Designing a Minibinder Against a Bacterial Cofactor Biosynthesis Domain Protein

The site considered here poses a mixed chemical problem. Much of it is greasy: a tryptophan, a leucine, a phenylalanine, a methionine and several prolines lie exposed on loops, and nonpolar side chains should cover them. Among them sit charged residues of both signs, which a purely greasy binder would leave unpaired. A good binder has to shield the first kind of surface and answer the second within one small footprint.

The target was the dinitrogenase iron-molybdenum cofactor biosynthesis domain-containing protein from Bacteria, possibly only one domain of it. The binder was a minibinder of 75 residues. All structures were computed, and changes in binding were judged by a structure prediction model's view of the interface, never at the bench.

Target sequence: MKVAVTVWNNRISPLFDATRTLIILDIQHGVVNERYRVSIDCTSPFSRAANLSEMGINTLICGGVSDFFAKLIEARNIKIIPFVAGRVDEVIDAYLKNALGRKRFRMPGCGDGQSRKDRNRV

Starting binder sequence: NEEESELDLENEEDLEEFAKSMFGVGRDQYRRNGVKDPEKFLRRFVSDVARIMGLSEKLASRVRRLVLRFYRRAQ

A model of the two together, with the target as the first chain:
């Protein structure tokens, strides 16, 4: 399972649409097997969504993301955990512990860091 | 230096891309939430993002002006 995290100066980038750098986690049975940094192309929305798909990304953890980009990414069966804030290492640790729902990891004044569908299915 | 490979907000193209992205995300939020005063919402949104990123006051002001310019053009 591969999880991508957006990066800005060791924090989650607040804007996916302008992000140039990802950290990719290869996770097996809740353990990070590999961790590496990649650059992504900034030229078009379609190129960016295609790059994520080609890397085999299953989940994207990011800050703010436009509805347009989110739809392109989700069409490729990539789950988005959006509007996340915090230091990359702390966010990764919280993700692995299923603790990203905590308020400290939410961007101020925005929606939650969880899927809207998950909330509707309570 | 690989740490410097991220967006360079001193670069005019990067700054404009950043502001455009921020406007797009902000617009989706004020539309979804039915905000009565979108311009006021955008000013707050820019301020909050700038604080999270640790942007200087000068840089935050430039971003704000660009975001509001995109907003006015979209009217």
């Amino acid at each position: 399972m591969k999880v991508a995290v957006t990066v800005w100066n060791n924090r989650i980038s607040p804007l996916f649409d302008a992000t140039r750098t990802l950290i990719i986690l290869d996770i097996q049975h809740g353990v990070v097997n590999e961790r590496y940094r990649v650059s992504i192309d900034c030229t078009s929305p379609f190129s960016r969504a295609a790059n994520l798909s080609e890397m085999g990304i299953n989940t994207l953890i990011c800050g703010g993301v436009s509805d347009f980009f989110a739809k392109l990414i989700e069409a490729r069966n990539i789950k988005i955990i959006p509007f996340v804030a915090g230091r990359v290492d702390e966010v990764i640790d919280a993700y692995l512990k299923n603790a990203l729902g905590r308020k400290r990891f939410r961007m101020p004044g925005c929606g939650d860091g969880q899927s809207r569908k998950d909330r509707n299915r309570v | 230096n690989e740490e410097e490979s991220e967006l360079d907000l001193e670069n005019e193209e990067d700054l404009e891309e950043f502001a455009k992205s921020m406007f797009g995300v902000g617009r989706d939020q004020y539309r979804r939430n039915g905000v009565k005063d979108p311009e006021k919402f955008l000013r707050r949104f820019v301020s909050d993002v700038a604080r999270i990123m640790g942007l200087s006051e000068k840089l935050a002001s430039r971003v704000r002006r660009l975001v509001l310019r995109f907003y006015r053009r979209a009217q």

In the starting model, the binder's first helix lay across the middle of the site. Its V25 sat among the target's L15, G64, V65, S66 and F83, while F18 and M22 covered L15. One turn further on, D28 and R32 both met the target's D67: R32 through a salt bridge, D28 through a side-chain hydrogen bond to the D67 backbone, despite their like charges. The binder's N-terminal loop placed E6 and L9 against W8 and L7 against A18. From the second helix, V49 and M53 covered P14, M53 also reached W8, and D48 lay on P108. This was the first baseline.

The first candidate carried L7H in the loop and V25S in the first helix. It ranked far worse, and the baseline stayed as it was. L7 had covered the target's A18 and V25 had filled the central greasy patch, but the model settled on no trustworthy placement for the new binder, so there are no new contacts to read. Both changes swapped a nonpolar side chain for a polar one, which probably suited this surface poorly, though their shares cannot be separated.

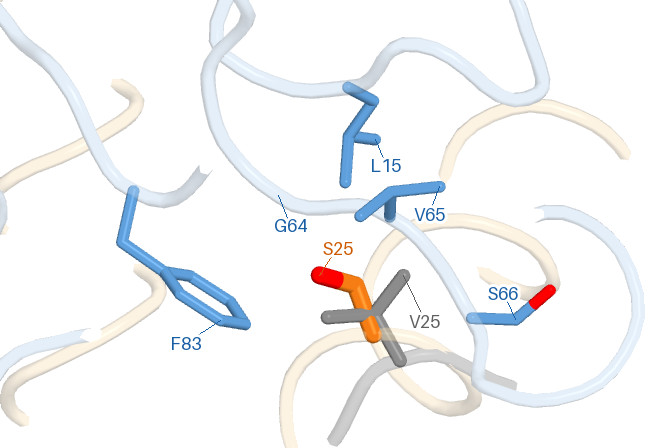
V25S on the binder, with the old side chain in gray, the new one in orange and the target's L15, G64, V65, S66 and F83 in blue. In every panel, a dashed line is a polar contact in that particular model; the text counts only contacts that most of the models share.

Next came G24D and N33Q, both in the first helix. This candidate came out ahead in the prediction and became the new baseline. Neither original residue had a steady contact with the target, and D24 still had none. The longer Q33 formed a side-chain hydrogen bond to the backbone of the target's G109, perhaps because of its extra reach. Elsewhere, the binder's M53 gained a backbone hydrogen bond to W8. The two changes came together, so neither can claim the gain.

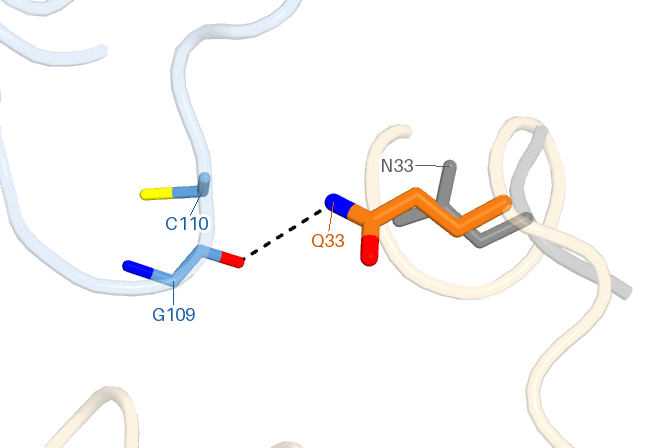
N33Q on the binder, with the target's G109 and C110.

The following candidate had a single change, S21A, in the first helix. It ranked better and was carried forward. S21 had only grazed the target's L15, D17 and A18, whereas A21 sat firmly against D17 and A18. A likely reason is that the small nonpolar methyl group suits close contact with A18 better than a hydroxyl does. The gain came even though the binder's D24 now lay near D17, a pair of like charges.

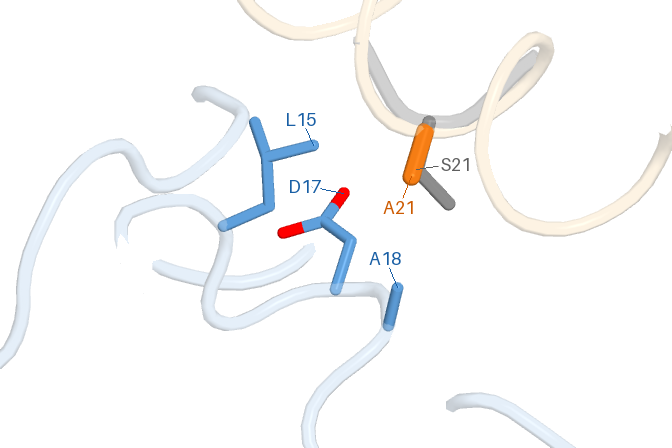
S21A on the binder, with the target's L15, D17 and A18.

S5I in the loop was then paired with V25A in the first helix. The pair was expected to reduce affinity greatly, and the baseline was kept. I5 found a new contact on the target's W8, where S5 had merely brushed R20. A25, however, kept only V65 out of the five residues V25 had covered. The binder's D14 and E17 also lost their salt bridges with R20, and L7 came off A18. The shorter side chain probably left the central patch underfilled, but the loop change may have contributed.

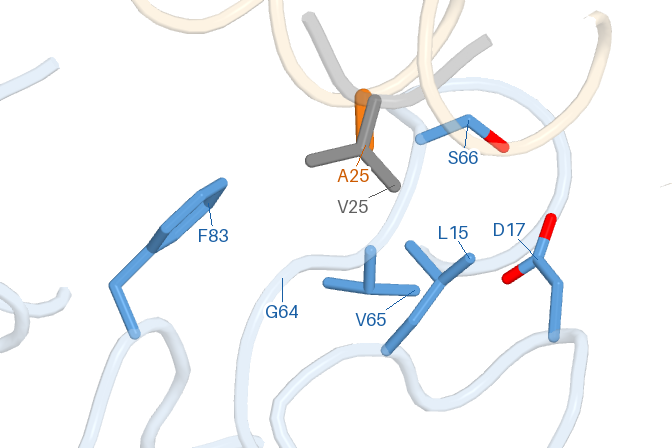
V25A on the binder, with the target's L15, D17, G64, V65, S66 and F83.

The next candidate tested S5G alone. It ranked level with the baseline, which was retained. G5 touched the target's R20 as lightly as S5 had. The salt bridge between the binder's D14 and R20 disappeared from the model, yet the ranking hardly moved. Position 5 seems to contribute little through its side chain.

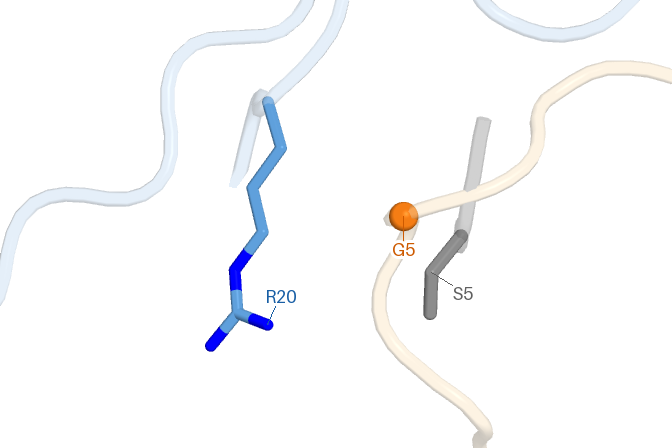
S5G on the binder, with the target's R20.

E4T in the loop and Q29I in the first helix were combined next. The prediction put this candidate on a par with the baseline, so nothing was carried forward. Position 4 had no steady contact before or after. I29 kept the contact with the target's F83 and added C110, while the binder's F45 reached L15. Against that, V25 lost its own contact with F83. The gains and losses may simply have offset one another.

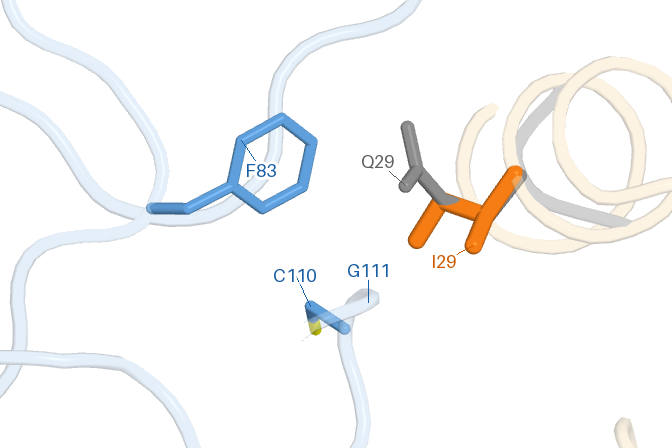
Q29I on the binder, with the target's F83, C110 and G111.

D28W, in the first helix, was tried by itself. It ranked far worse, and the baseline stood. D28 had used its side chain to hydrogen-bond to the backbone of the target's D67. W28 lay against S66 and D67 but made no such bond, and the salt bridges from R32 to D67 and from D14 to R20 were both gone. The bulky aromatic ring probably crowded a spot that suited a small polar group.

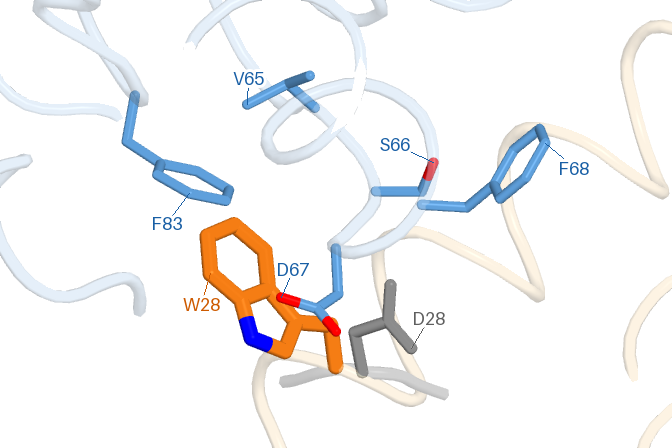
D28W on the binder, with the target's V65, S66, D67, F68 and F83.

G54E, in the loop after the second helix, was another single change. It left the predicted ranking essentially unmoved, and the baseline was kept. Neither G54 nor E54 had a steady contact with the target, which fits the flat result.

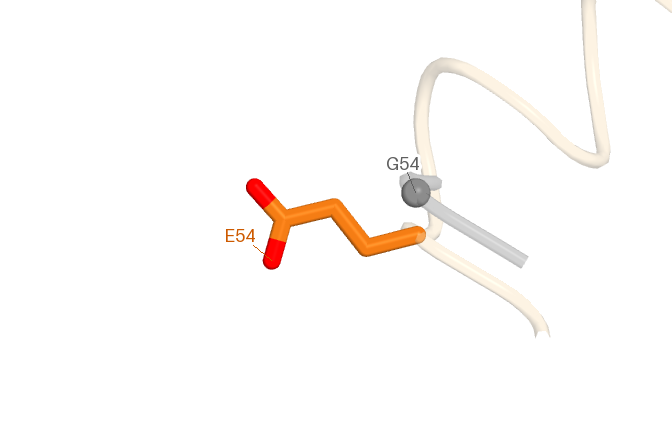
G54E on the binder, where no target residue is close enough to be drawn.

M22A in the first helix was then joined with D48Y in the second. This candidate was expected to enhance affinity, and both changes entered the baseline. A22 gave up most of M22's contact with the target's L15, but the binder's F45 now covered that residue. Y48 touched M107 as well as P108, where D48 had reached only P108; a larger aromatic side chain plausibly suits these nonpolar neighbors. E6 also gained a hydrogen bond to T21, and I52 came to rest on R11. Which change mattered more is unresolved.

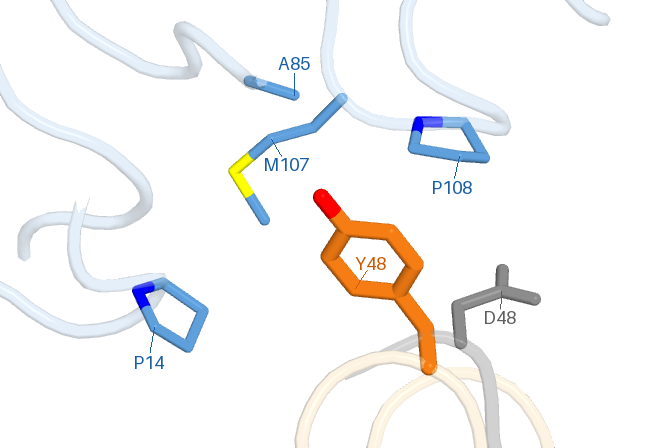
D48Y on the binder, with the target's P14, A85, M107 and P108.

The next candidate carried E2P, near the start of the binder. It ranked about even with the baseline, which did not change. Neither E2 nor P2 had a steady contact with the target, so the interface offered little reason for a shift.

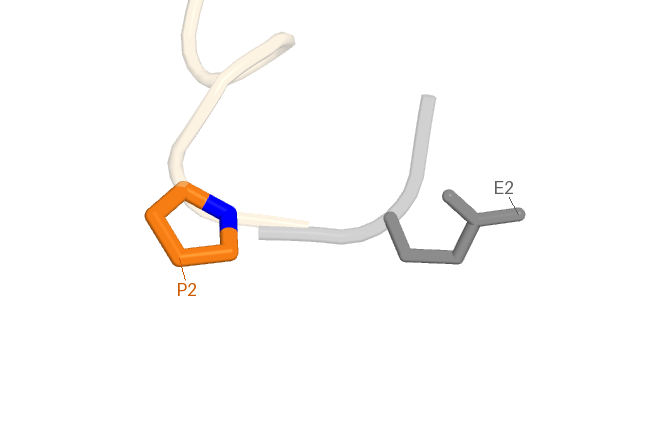
E2P on the binder, with the old binder laid onto the new pose and no target residue close enough to be drawn.

N1P was then combined with E2P. Again the ranking was practically the same, and the baseline stayed. Both positions were free of steady target contacts before and after, so this end of the loop appears to lie outside the working interface.

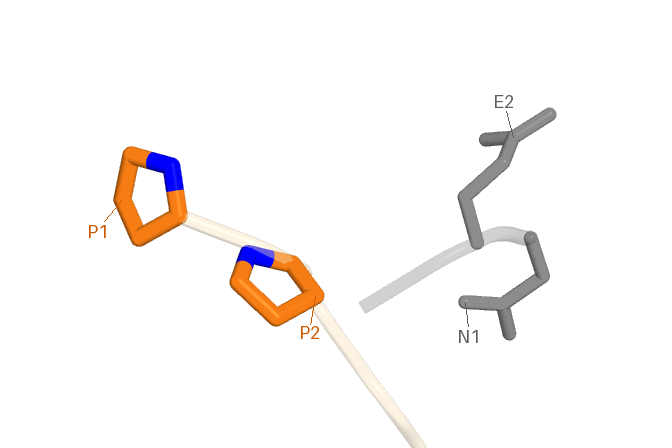
E2P and N1P on the binder, with the old binder laid onto the new pose and no target residue close enough to be drawn.

R32E and Q33D came next, side by side in the first helix. Together they ranked far worse, and the baseline was retained. R32 had formed a salt bridge with the target's D67; E32 placed a second negative charge near it, and its new hydrogen bond to Q114 evidently did not compensate. D33 lost the light touch Q33 had kept on Q114, and D14 lost its salt bridge with R20. Charge reversal beside D67 is the likeliest cause, though the two changes were not separated.

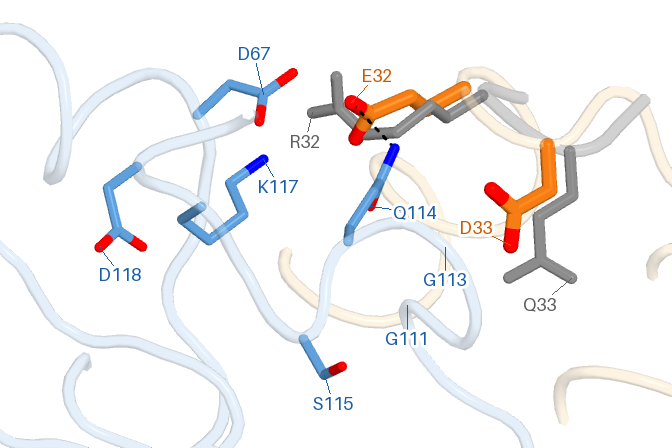
R32E and Q33D on the binder, with the target's D67, G111, G113, Q114, S115, K117 and D118.

L7M in the loop was paired with Y48S in the second helix. The candidate matched the baseline in the prediction and was not carried forward. M7 stayed on the target's A18 and R20, as L7 had, so one flexible nonpolar side chain seems able to stand in for another. S48 only grazed P108 and G109, and the binder's I52 left R11, but the Q33 side chain gained a hydrogen bond to the backbone of C110.

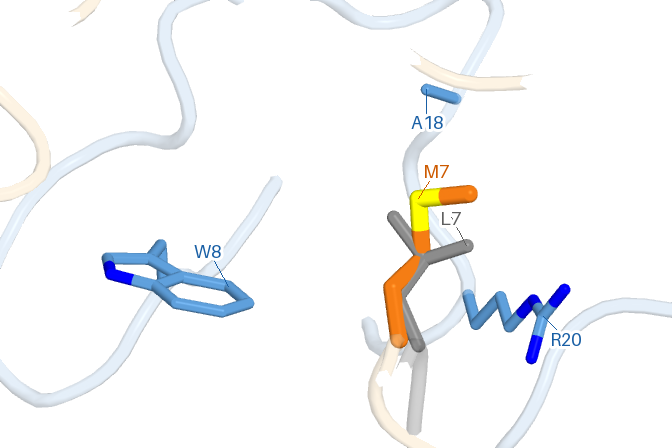
L7M on the binder, with the target's W8, A18 and R20.

A21L and D28P, both in the first helix, were tested together. This candidate came out behind in the prediction, and the baseline remained. The whole pose shifted. L21 still covered the target's D17 and A18, but P28 had no side-chain hydrogen bond to offer the D67 backbone and simply lay on S66 and D67. L7 moved from A18 and R20 to W8, D14 lost its salt bridge with R20, and Q33 and F41 picked up C110 and G109. Losing the polar contact at D67 may have hurt, but the shift makes blame hard to assign.

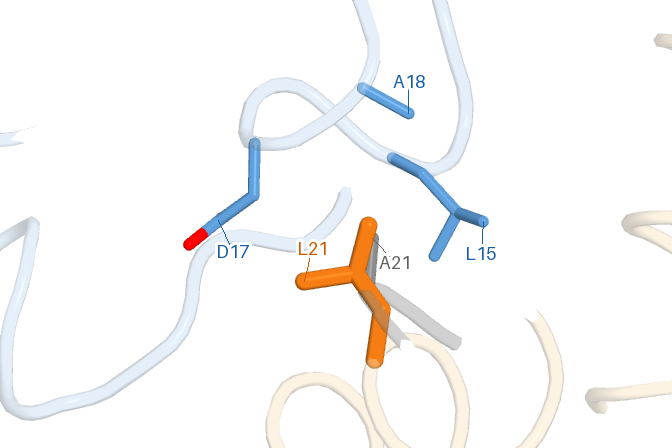
A21L on the binder, with the target's L15, D17 and A18.

D28E was next combined with R32F. The pair was expected to reduce affinity severely, and the baseline was unchanged. E28 kept a side-chain hydrogen bond to the backbone of the target's D67, but F32 had no steady contact where R32 had formed a salt bridge. D14 also lost its salt bridge with R20, and L7 and A21 came off A18. The missing positive charge beside D67 is a reasonable suspect, though D28E cannot be cleared.

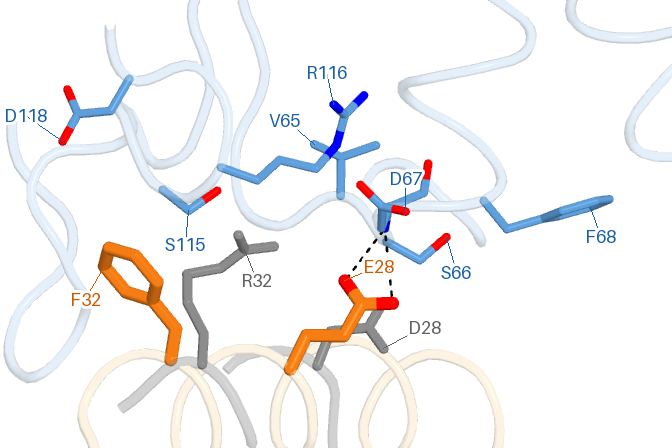
D28E and R32F on the binder, with the target's V65, S66, D67, F68, S115, R116 and D118.

The next candidate joined A22L in the first helix with M53N in the second. It ranked far worse, leaving the baseline in place. L22 made firmer contact with the target's L15 than A22 had, but the pose shifted, and F45 and V49 both left that residue. N53 still touched W8 and P14 but no longer formed the backbone hydrogen bond to W8. A polar side chain probably fits this greasy corner less well than methionine, although A22L could equally have driven the shift.

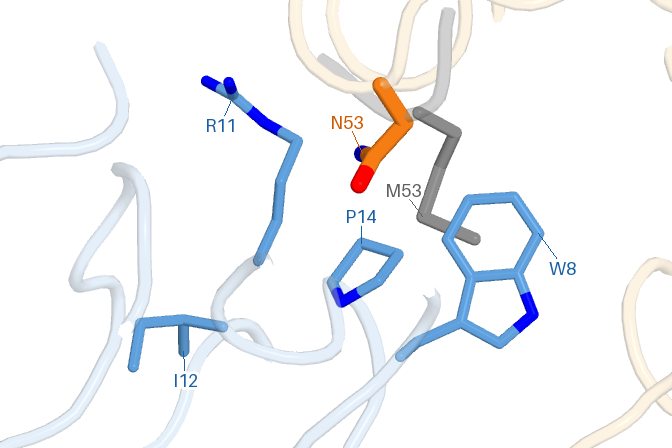
M53N on the binder, with the old binder laid onto the new pose and the target's W8, R11, I12 and P14.

V25I in the first helix was then combined with Y48E in the second. The result was a near tie, and the baseline was kept. I25 held all five of V25's target contacts and added D17, as expected of a similar but slightly larger nonpolar side chain. E48 kept P108 but lost M107, and I52 left R11, while A22 settled on L15.

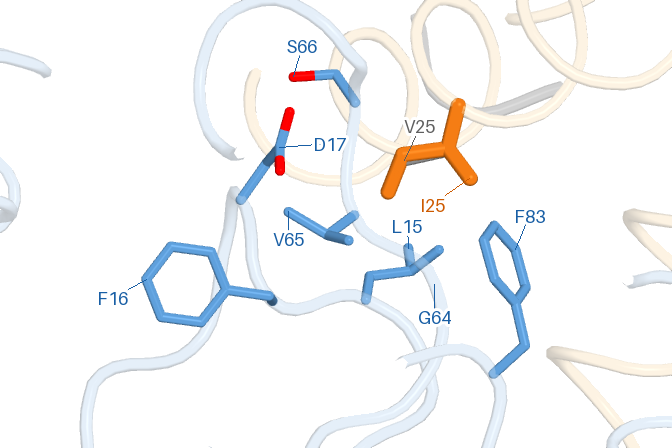
V25I on the binder, with the target's L15, F16, D17, G64, V65, S66 and F83.

L7F in the loop was paired with R32K in the first helix. The candidate ranked worse, and the baseline held. K32 preserved the salt bridge with the target's D67, as its matching charge would allow. F7 stayed on A18 but lost R20, and D14 and E17 both lost their salt bridges with R20. New contacts from E6 to R20, F18 to A18 and Y48 to P14 did not make up the difference. The bulkier ring may have disturbed the surroundings of R20, but R32K was not tested alone.

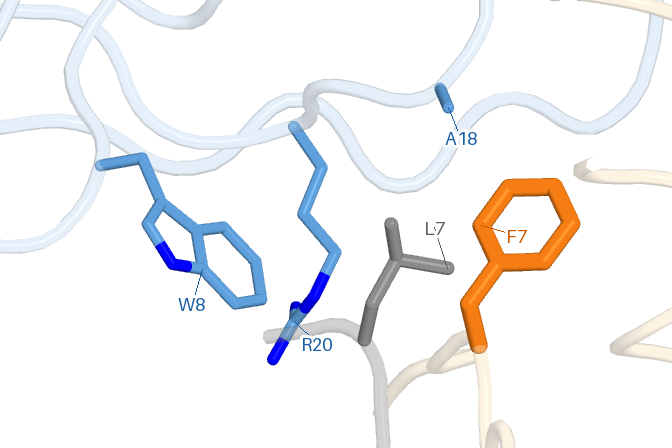
L7F on the binder, with the target's W8, A18 and R20.

The last candidate carried V25N in the first helix and I52Y in the second. It ranked no differently in any clear way, so the baseline stood. N25 kept L15, G64 and V65, lost F83, and used its side chain to hydrogen-bond to D17 and to the backbones of V65 and S66. Y52 covered R11, I12, P14 and A85 and added hydrogen bonds to the backbones of I12 and G86. These polar bonds may have offset the lost greasy contact, or the gain at position 52 may have masked a cost at 25.

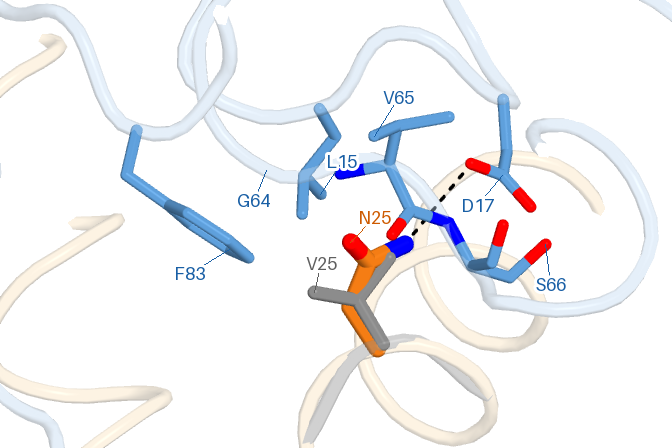
V25N on the binder, with the target's L15, D17, G64, V65, S66 and F83.

The best design overall therefore combined G24D, N33Q, S21A, M22A and D48Y, and it ranked far ahead of the starting binder.

Final binder sequence: NEEESELDLENEEDLEEFAKAAFDVGRDQYRRQGVKDPEKFLRRFVSYVARIMGLSEKLASRVRRLVLRFYRRAQ

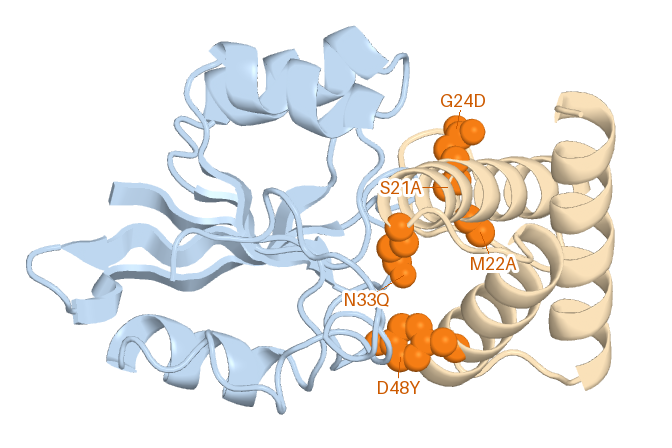
The whole final complex, with the target in pale blue, the binder in pale orange and the side chains that differ from the start as orange spheres.

Taken together, the predictions favor a binder whose first helix fills the patch around the target's L15, V65 and F83 from position 25. Valine or isoleucine suited it; serine and alanine came with large losses, each beside another change, and asparagine held level only alongside I52Y. At position 21, the predictions favor small, nonpolar alanine over serine, the clearest single gain.

Around the target's D67, they favor aspartate at 28 and a positive charge at 32. Tryptophan at 28 was costly by itself, while proline and glutamate there failed only in company. Both candidates that removed the positive charge at 32 fell far behind; lysine kept the salt bridge, but its own effect remains unknown. D14 and E17 offer the target's R20 matching negative charges, though losing the D14 bridge did not always lower the ranking.

On the greasy side, leucine or methionine at position 7 suits A18 and R20, and methionine at 53 suits W8 and P14, while F18, F45 and V49 cover L15. Position 48 is more tolerant: tyrosine arrived with a gain, yet serine and glutamate ranked level in paired changes. Positions 1, 2, 4, 5 and 54 offer little leverage. What to avoid, on these predictions, is shrinking the side chain at 25, placing bulk at 28, or giving up the positive charge that faces D67.